The target is a MerR-family DNA-binding transcriptional regulator from Comamonadaceae. Its site is a mostly helical surface, with hydrophobic side chains bordered by glutamines and a short loop.

Target sequence: MRIGELARRTGTTPKALRLYEARGLLGTVARAGSYRQYGEQDVVQVQLIRQAQALGFRLSQLDGLNALHTPAGWTHIATLVATRRAAVARELERLQALAHELATLEAQLHTCDSHPLHLPCAA

The starting design, a 92-residue minibinder: GRARELREFIRFFEERMRAARRARRENDDPRLRRIERRLRRLIREARRALARAERGEGGGDDEEADRAINYFSAELFQVNQSLILILFEMAR

Computed backbone of the complex, before any changes:
């Protein structure tokens, strides 16, 4: 199929597909003279790229998708997901600690507002 | 060597089989059943190719072993691509 049909079937644009190809994320594309010919494997590859982007990965992170003919490609994707999950977990811990600090400060500020008459805000 | 590569393909196909079965427990998608059937066939084919390679039936058969390895590499690509796509879709 030509690039326009691939774009329609995958819900993307020819511009996006040319970008994927320029980044080496589409495999060797067969040619008929100056025309690129795409197959069903390219449909699945584009769908996979789109799903990865929907999960928040940038194209620069997806090199493993062009190496799925090797075990390294699968391992690269698994490592990418695990690394991202660990980074998100660390950020969640940081945000939870910050939320605790802010809750403590908020309570002290409300304590000052709630007891204007005779006690210092610090307990 | 070529026998080592064939043993590695068998291991990788078996790992993918376990991943597909685990995913089916979460969602029994027909595409996962097709991947399992394909993997069972590939494991049998790879074990036969390994048996041939271990018997040293090779003389001029280096080209046959290379063709088998190329075949399994292409099959691994398609299995990985399809399975990862399904797993990503299920996660959303």
């Amino acid at each position: 199929m030509r690039i326009g049909e691939l774009a329609r079937r995958t819900g993307t644009t020819p511009k996006a597909l040319r970008l994927y190809e320029a980044r080496g994320l589409l495999g060797t594309v067969a040619r008929a003279g100056s025309y690129r010919q795409y197959g069903e494997q390219d449909v699945v590859q584009v769908q996979l790229i789109r799903q990865a982007q929907a999960l928040g990965f940038r194209l620069s992170q997806l090199d493993g998708l062009n190496a799925l003919h090797t075990p390294a490609g699968w391992t690269h994707i698994a490592t990418l997901v695990a690394t991202r999950r660990a980074a998100v977990a660390r950020e969640l811990e940081r945000l939870q600690a910050l939320a605790h600090e802010l809750a403590t400060l908020e309570a002290q500020l409300h304590t000052c507002d709630s007891h204007p008459l005779h006690l210092p805000c610090a307990a | 060597g070529r026998a080592r590569e064939l043993r590695e393909f068998i291991r990788f196909f078996e790992e993918r089989m376990r991943a597909a079965r685990r995913a089916r427990r979460e969602n029994d998608d027909p595409r996962l059943r097709r991947i399992e059937r394909r993997l069972r066939r590939l494991i049998r084919e790879a074990r036969r190719a390994l048996a041939r390679a271990e018997r040293g039936e090779g003389g001029g058969d280096d080209e046959e072993a290379d063709r088998a390895i190329n075949y399994f590499s292409a099959e691994l690509f398609q299995v990985n691509q399809s399975l990862i796509l399904i797993l990503f879709e299920m996660a959303r």

The binder meets the site mainly through its third helix, with some help from the first. Both the structures and the effects on binding come from evaluating computer-generated interfaces, so nothing here is measured.

## Leucine 85 to serine

The binder's Leu85, on the third helix, rests against the target's Gln47, Leu48 and Gln51. With serine there, the predicted interaction suffers. Ser85 hydrogen-bonds to Gln51, but the leucine's packing disappears, as do hydrogen bonds from the binder's Gln81 and Arg92. A small polar group seems a poor trade for that nonpolar surface.

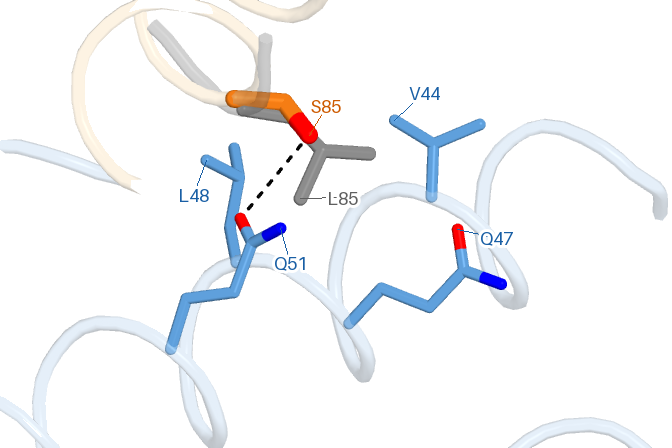
Leucine 85 to serine near the target's Val44, Gln47, Leu48 and Gln51, with the old side chain gray, the new one orange and target residues blue. Each close-up shows one of several predicted models, with close polar atoms joined by dashes; some don't hold up in repeat predictions, and the text doesn't count them.

## Glutamate 89 to aspartate

One turn along, the binder's Glu89 leans on the target's Gln51. I'd call aspartate a loser for predicted binding. It keeps that contact and adds a hydrogen bond, while the binder's Arg92 comes off the target's Leu55. Holding the charge closer to the backbone may disturb the local fit.

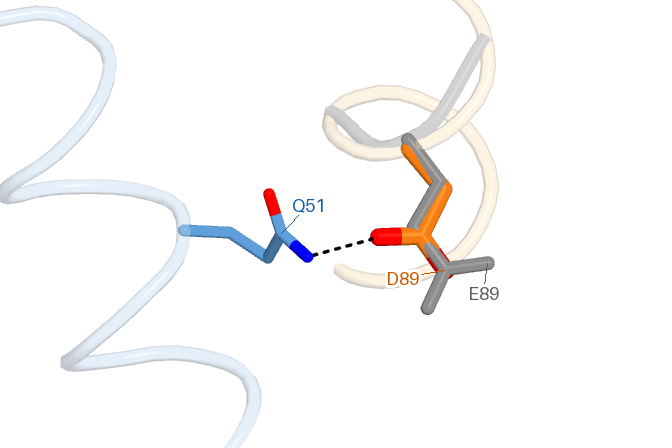
Glutamate 89 to aspartate, beside the target's Gln51.

## Glutamate 89 to threonine

The same glutamate, lying against the target's Gln51, now becomes small and neutral. This mutant's modelled interaction matches that of the running best, still the starting design. Thr89 hardly reaches Gln51, and the binder's Leu76 picks up the target's His69. The glutamate's contact looks dispensable, but the mutation isn't kept.

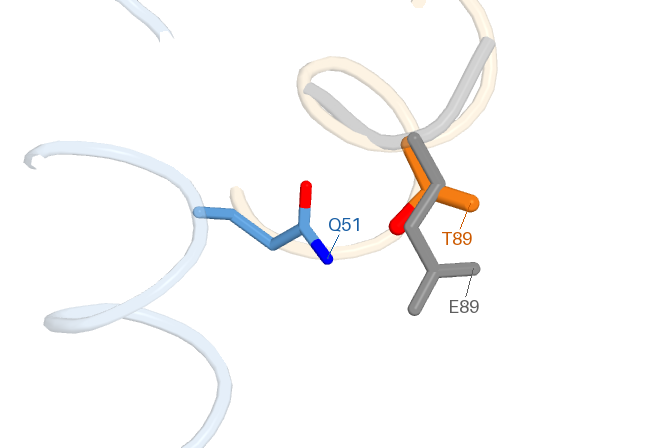
Glutamate 89 to threonine, beside the target's Gln51.

## Isoleucine 84 to proline

The binder's Ile84 sits mid-interface, among the target's Leu48, Leu68, Trp74 and Ile77. Predicted binding after the switch to proline is sharply reduced, and no reliable bound arrangement emerges. Proline lacks the backbone NH a helix needs, so it probably distorts the third helix as well as underfilling this hydrophobic pocket.

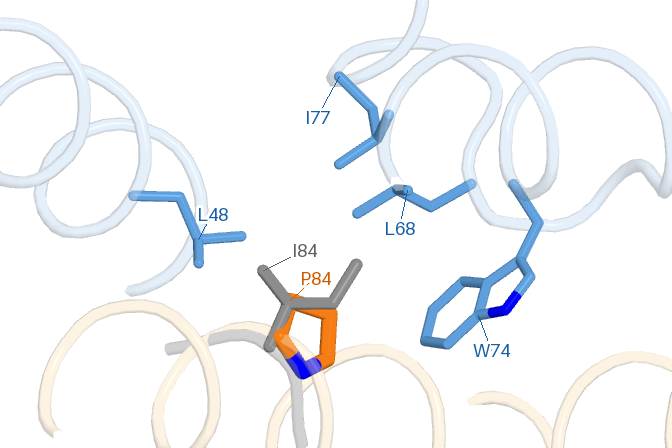
Isoleucine 84 to proline, among the target's Leu48, Leu68, Trp74 and Ile77.

## Leucine 85 to asparagine

Here a polar side chain of similar size replaces the leucine covering the target's Gln47, Leu48 and Gln51. The mutant is predicted to underperform the running best badly. Its docking is too uncertain to read contacts from, but together with serine it suggests that this position needs nonpolar character.

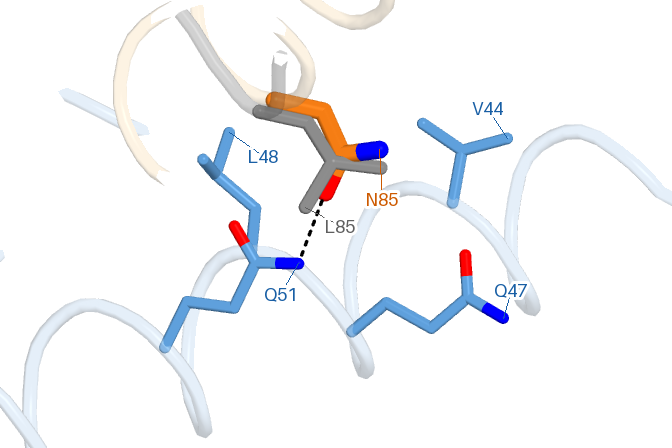
Leucine 85 to asparagine, near the target's Val44, Gln47, Leu48 and Gln51.

## Phenylalanine 88 to asparagine

The binder's Phe88 spans the target's Leu48, Gln51, Ala52, Leu55 and Ile77. With asparagine, the computed interaction suffers. Asn88 reaches only Gln51, with which it forms a hydrogen bond, and the binder's Ile84 loses the target's Ile77. New contacts near the target's loop apparently can't make up for uncovering the patch beneath the ring.

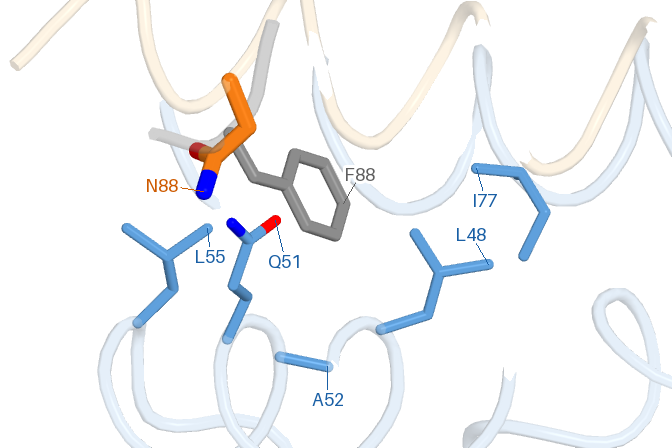
Phenylalanine 88 to asparagine, with the target's Leu48, Gln51, Ala52, Leu55 and Ile77.

## Leucine 76 to histidine

The binder's Leu76, earlier in the third helix, only grazes the target's loop and its surroundings, from Leu68 to Pro71. I'd call histidine a loser for modelled binding. His76 lies against the target's His69 and hydrogen-bonds to its backbone, but the binder's Ile84 slips off the target's Ile77. Closer contact here may come at the pocket's expense.

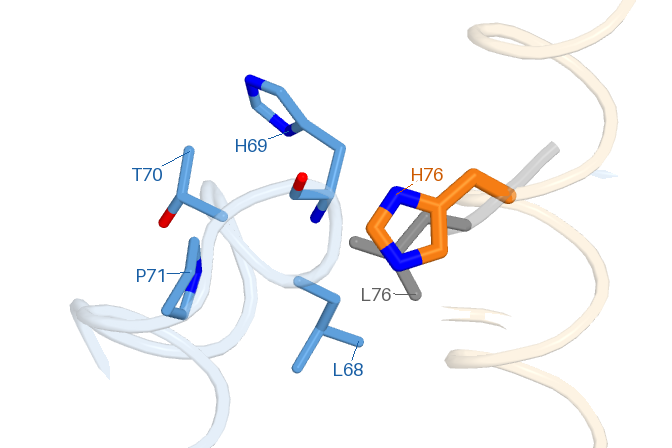
Leucine 76 to histidine, alongside the target's Leu68, His69, Thr70 and Pro71.

## Leucine 76 to valine

This mutation shortens the same leucine, which brushes the target's Leu68 through Pro71. The expected interaction is weaker than that of the running best. Val76 touches the target's His69, while the binder's Phe12 loses the target's Pro71. As with histidine, a local gain accompanies a loss elsewhere, so leucine may simply let the binder seat better.

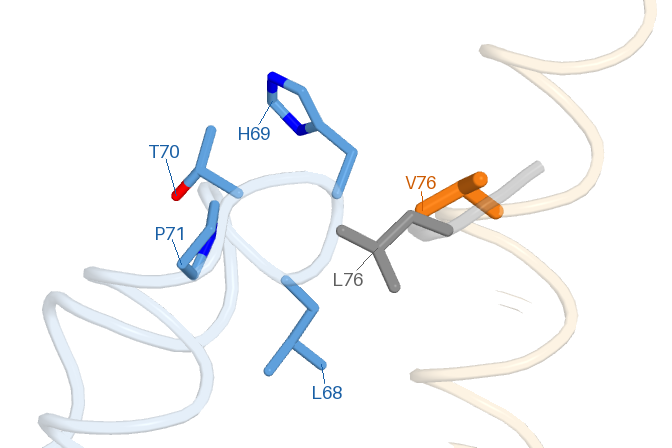
Leucine 76 to valine, alongside the target's Leu68, His69, Thr70 and Pro71.

## Isoleucine 84 to asparagine

An amide takes the isoleucine's place amid the target's Leu48, Leu68, Trp74 and Ile77. Computed binding drops steeply, and the model finds no convincing placement for the binder. Burying an amide among greasy side chains would strip away its water with little in return, which is the likely problem.

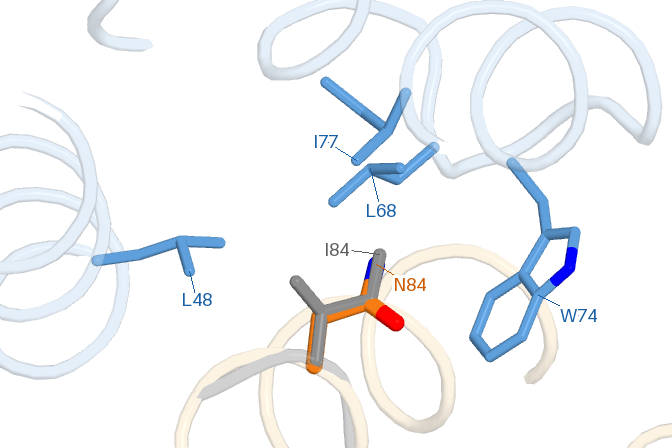
Isoleucine 84 to asparagine, laid onto the earlier design's pose, with the target's Leu48, Leu68, Trp74 and Ile77.

## Glutamine 78 to threonine

The binder's Gln78, on the third helix, makes only glancing contact with the target's Gln41. The threonine mutant is predicted to outperform the running best, and takes its place. Thr78 is just as marginal against Gln41, so the contacts don't explain the gain.

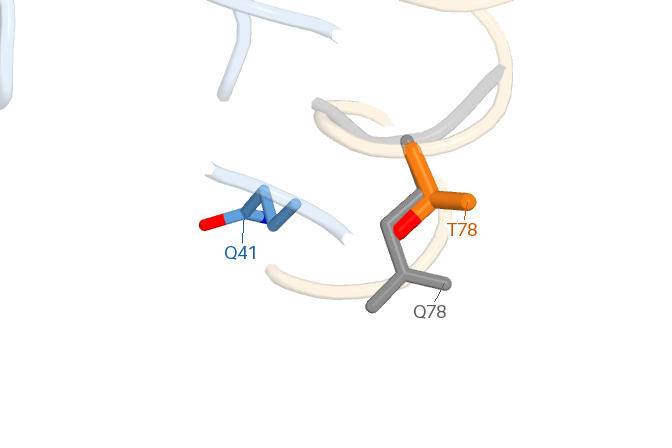
Glutamine 78 to threonine, near the target's Gln41.

## Arginine 92 to methionine

The binder's last residue, Arg92, hydrogen-bonds to the target's Gln51 and lies across Ala54 and Leu55. With methionine, the predicted interaction is unaffected. Met92 keeps the packing without the hydrogen bond, suggesting that neither the bond nor the charge is essential. Arginine stays.

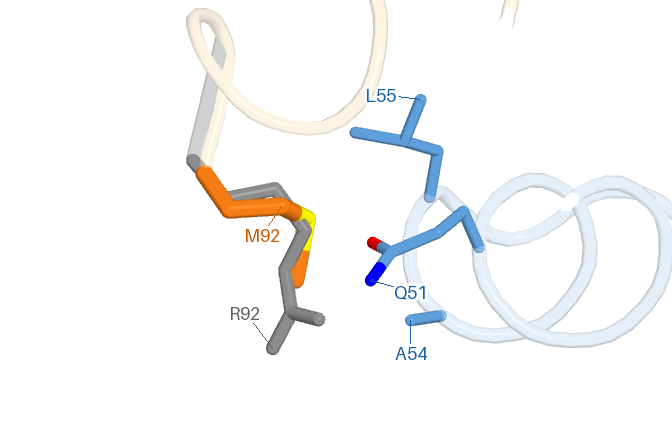
Arginine 92 to methionine, with the target's Gln51, Ala54 and Leu55.

## Glutamate 89 to arginine

This mutation reverses the charge resting on the target's Gln51. I'd call it neutral for computed binding, and it isn't carried forward. Arg89 still contacts Gln51, though the binder's Arg92 loses the target's Ala54. Since glutamine is uncharged, tolerance of either sign makes sense, leaving aspartate as the exception here.

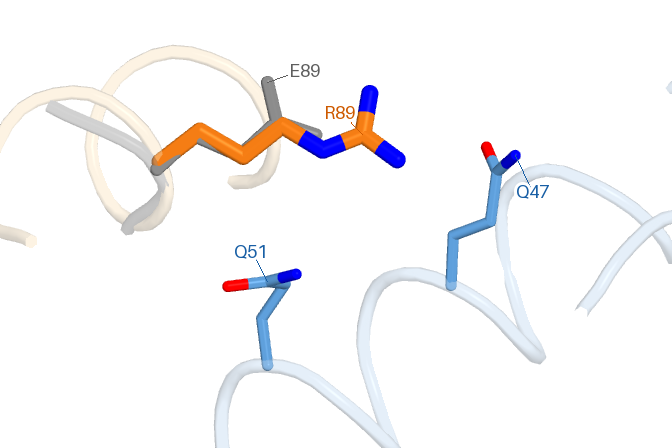
Glutamate 89 to arginine, near the target's Gln47 and Gln51.

## Asparagine 80 to aspartate

The binder's Asn80, on the third helix, hydrogen-bonds to the backbone of the target's Leu68 and nestles against Leu68 and Trp74. Carrying aspartate, the binder forms a weaker modelled interaction than the running best. Asp80 retains only Trp74. A carboxylate can't donate a hydrogen bond as the amide can, which plausibly costs it the hold on the loop.

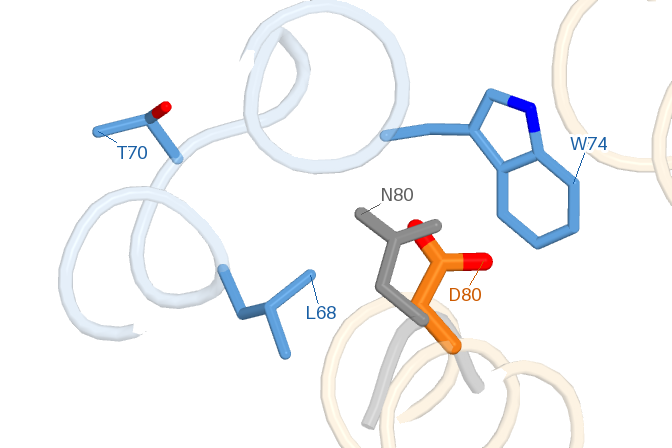
Asparagine 80 to aspartate, with the target's Leu68, Thr70 and Trp74.

## Asparagine 80 to lysine

Now a long, positive side chain replaces the asparagine that touches the target's Trp74 and bonds to its Leu68 backbone. Predicted binding is reduced. Lys80 keeps those contacts and adds a bond to the target's Thr70 backbone, yet the binder's Leu76 and Gln81 each give up some packing. With both charged replacements faring worse, this spot seems to prefer a compact, neutral group.

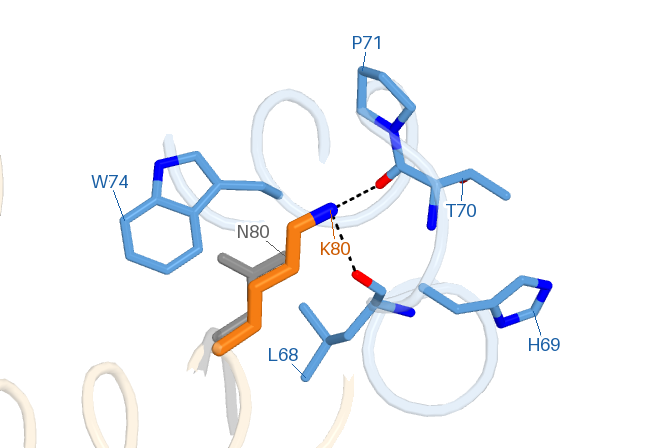
Asparagine 80 to lysine, with the target's Leu68, His69, Thr70, Pro71 and Trp74.

## Leucine 6 to isoleucine

The binder's Leu6, in the first helix, has no consistent contact with the target. The isoleucine mutant is expected to perform like the running best, and isn't kept. Ile6 makes no lasting contact either, so a conservative swap away from the interface probably changes little.

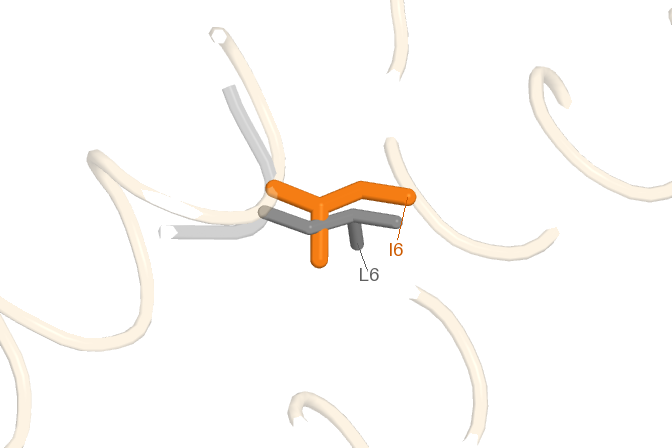
Leucine 6 to isoleucine, with no target residue close enough to draw.

## Isoleucine 84 to methionine

A longer, unbranched side chain replaces the isoleucine enclosed by the target's Leu48, Leu68, Trp74 and Ile77. The predicted interaction benefits, making this the running best. Met84 gives up Leu68 but holds the rest, while the binder's Gln81 gains packing on the target's Gln45, and the binder's Leu87 reaches Trp74. Methionine's flexibility may fill the pocket while letting its neighbors settle closer.

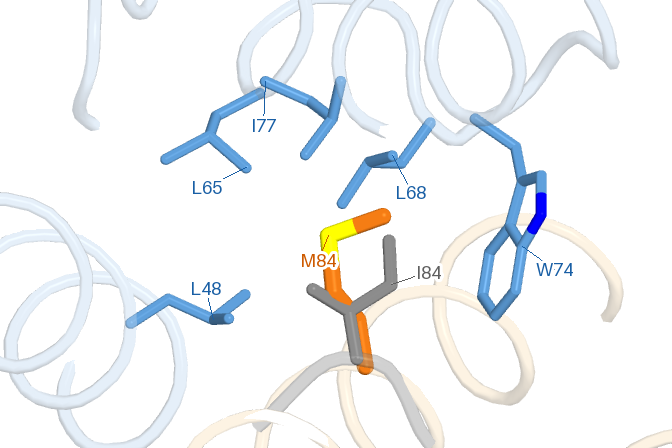
Isoleucine 84 to methionine, among the target's Leu48, Leu65, Leu68, Trp74 and Ile77.

## Methionine 84 to alanine

The new methionine, touching the target's Leu48, Trp74 and Ile77, is trimmed to a methyl group. I'd call alanine a heavy loser for predicted binding. Ala84 reaches only Leu48, and the binder's Leu76 and Leu87 lose the target's Thr70 and Trp74, respectively. Alanine is nonpolar and suits helices, so the likely cost is an empty pocket.

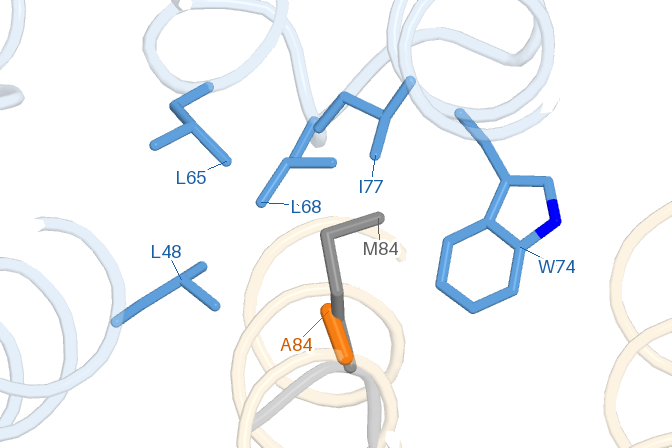
Methionine 84 to alanine, among the target's Leu48, Leu65, Leu68, Trp74 and Ile77.

## Alanine 19 to leucine

The binder's Ala19, on the first helix, makes no regular contact with the target. Carrying leucine, the binder is predicted to interact more strongly than the running best, and the mutation is kept. Leu19 reaches the target's Trp74, although the binder's Leu76 lets go of the target's Thr70. Covering more of the indole ring with nonpolar surface probably accounts for the gain.

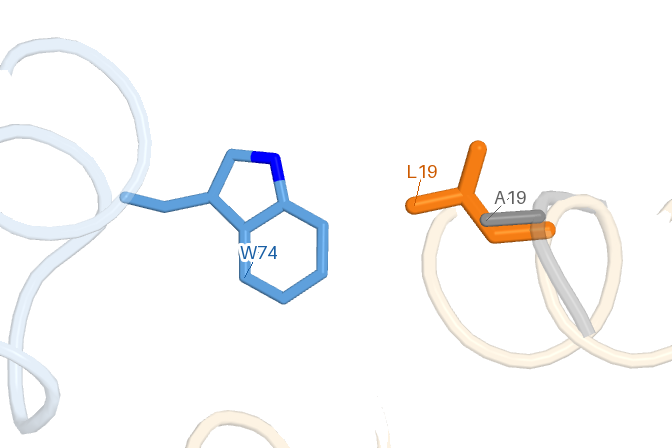
Alanine 19 to leucine, beside the target's Trp74.

## What this target wants

The best design overall combines glutamine 78 to threonine, isoleucine 84 to methionine and alanine 19 to leucine. Its predicted binding is far better than the starting design's, and its modelled interface is a confident one.

Final sequence: GRARELREFIRFFEERMRLARRARRENDDPRLRRIERRLRRLIREARRALARAERGEGGGDDEEADRAINYFSAELFTVNQSLMLILFEMAR

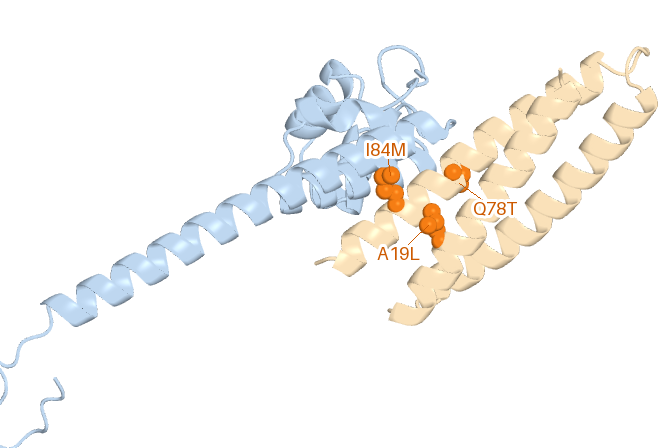
The whole final complex, with the target pale blue, the binder pale orange and side chains that differ from the start as orange spheres.

The predictions favor a hydrophobic core at binder positions 84, 85 and 88, gathered around the target's Leu48. Position 84 needs nonpolar bulk, with methionine the best tried, while leucine suits 85 and phenylalanine suits 88. They also favor leucine at 19, which joins the binder's Arg16, Asn80, Leu83, Met84 and Leu87 around the target's Trp74.

Along the target's loop, the preference is for the binder's Leu76 and a neutral Asn80 bonded to the target's backbone. Threonine is favored at 78, and in the final model it hydrogen-bonds to the target's Gln41. The binder's Phe77 and Gln81 also make extensive contacts, but are untested. Positions 89 and 92 are more forgiving, apart from aspartate at 89.

The predictions argue against polar residues in the core, proline or alanine at 84, and a charge at 80. Avoid trading packing for a hydrogen bond, too: several mutants here gain a bond and still have weaker predicted binding.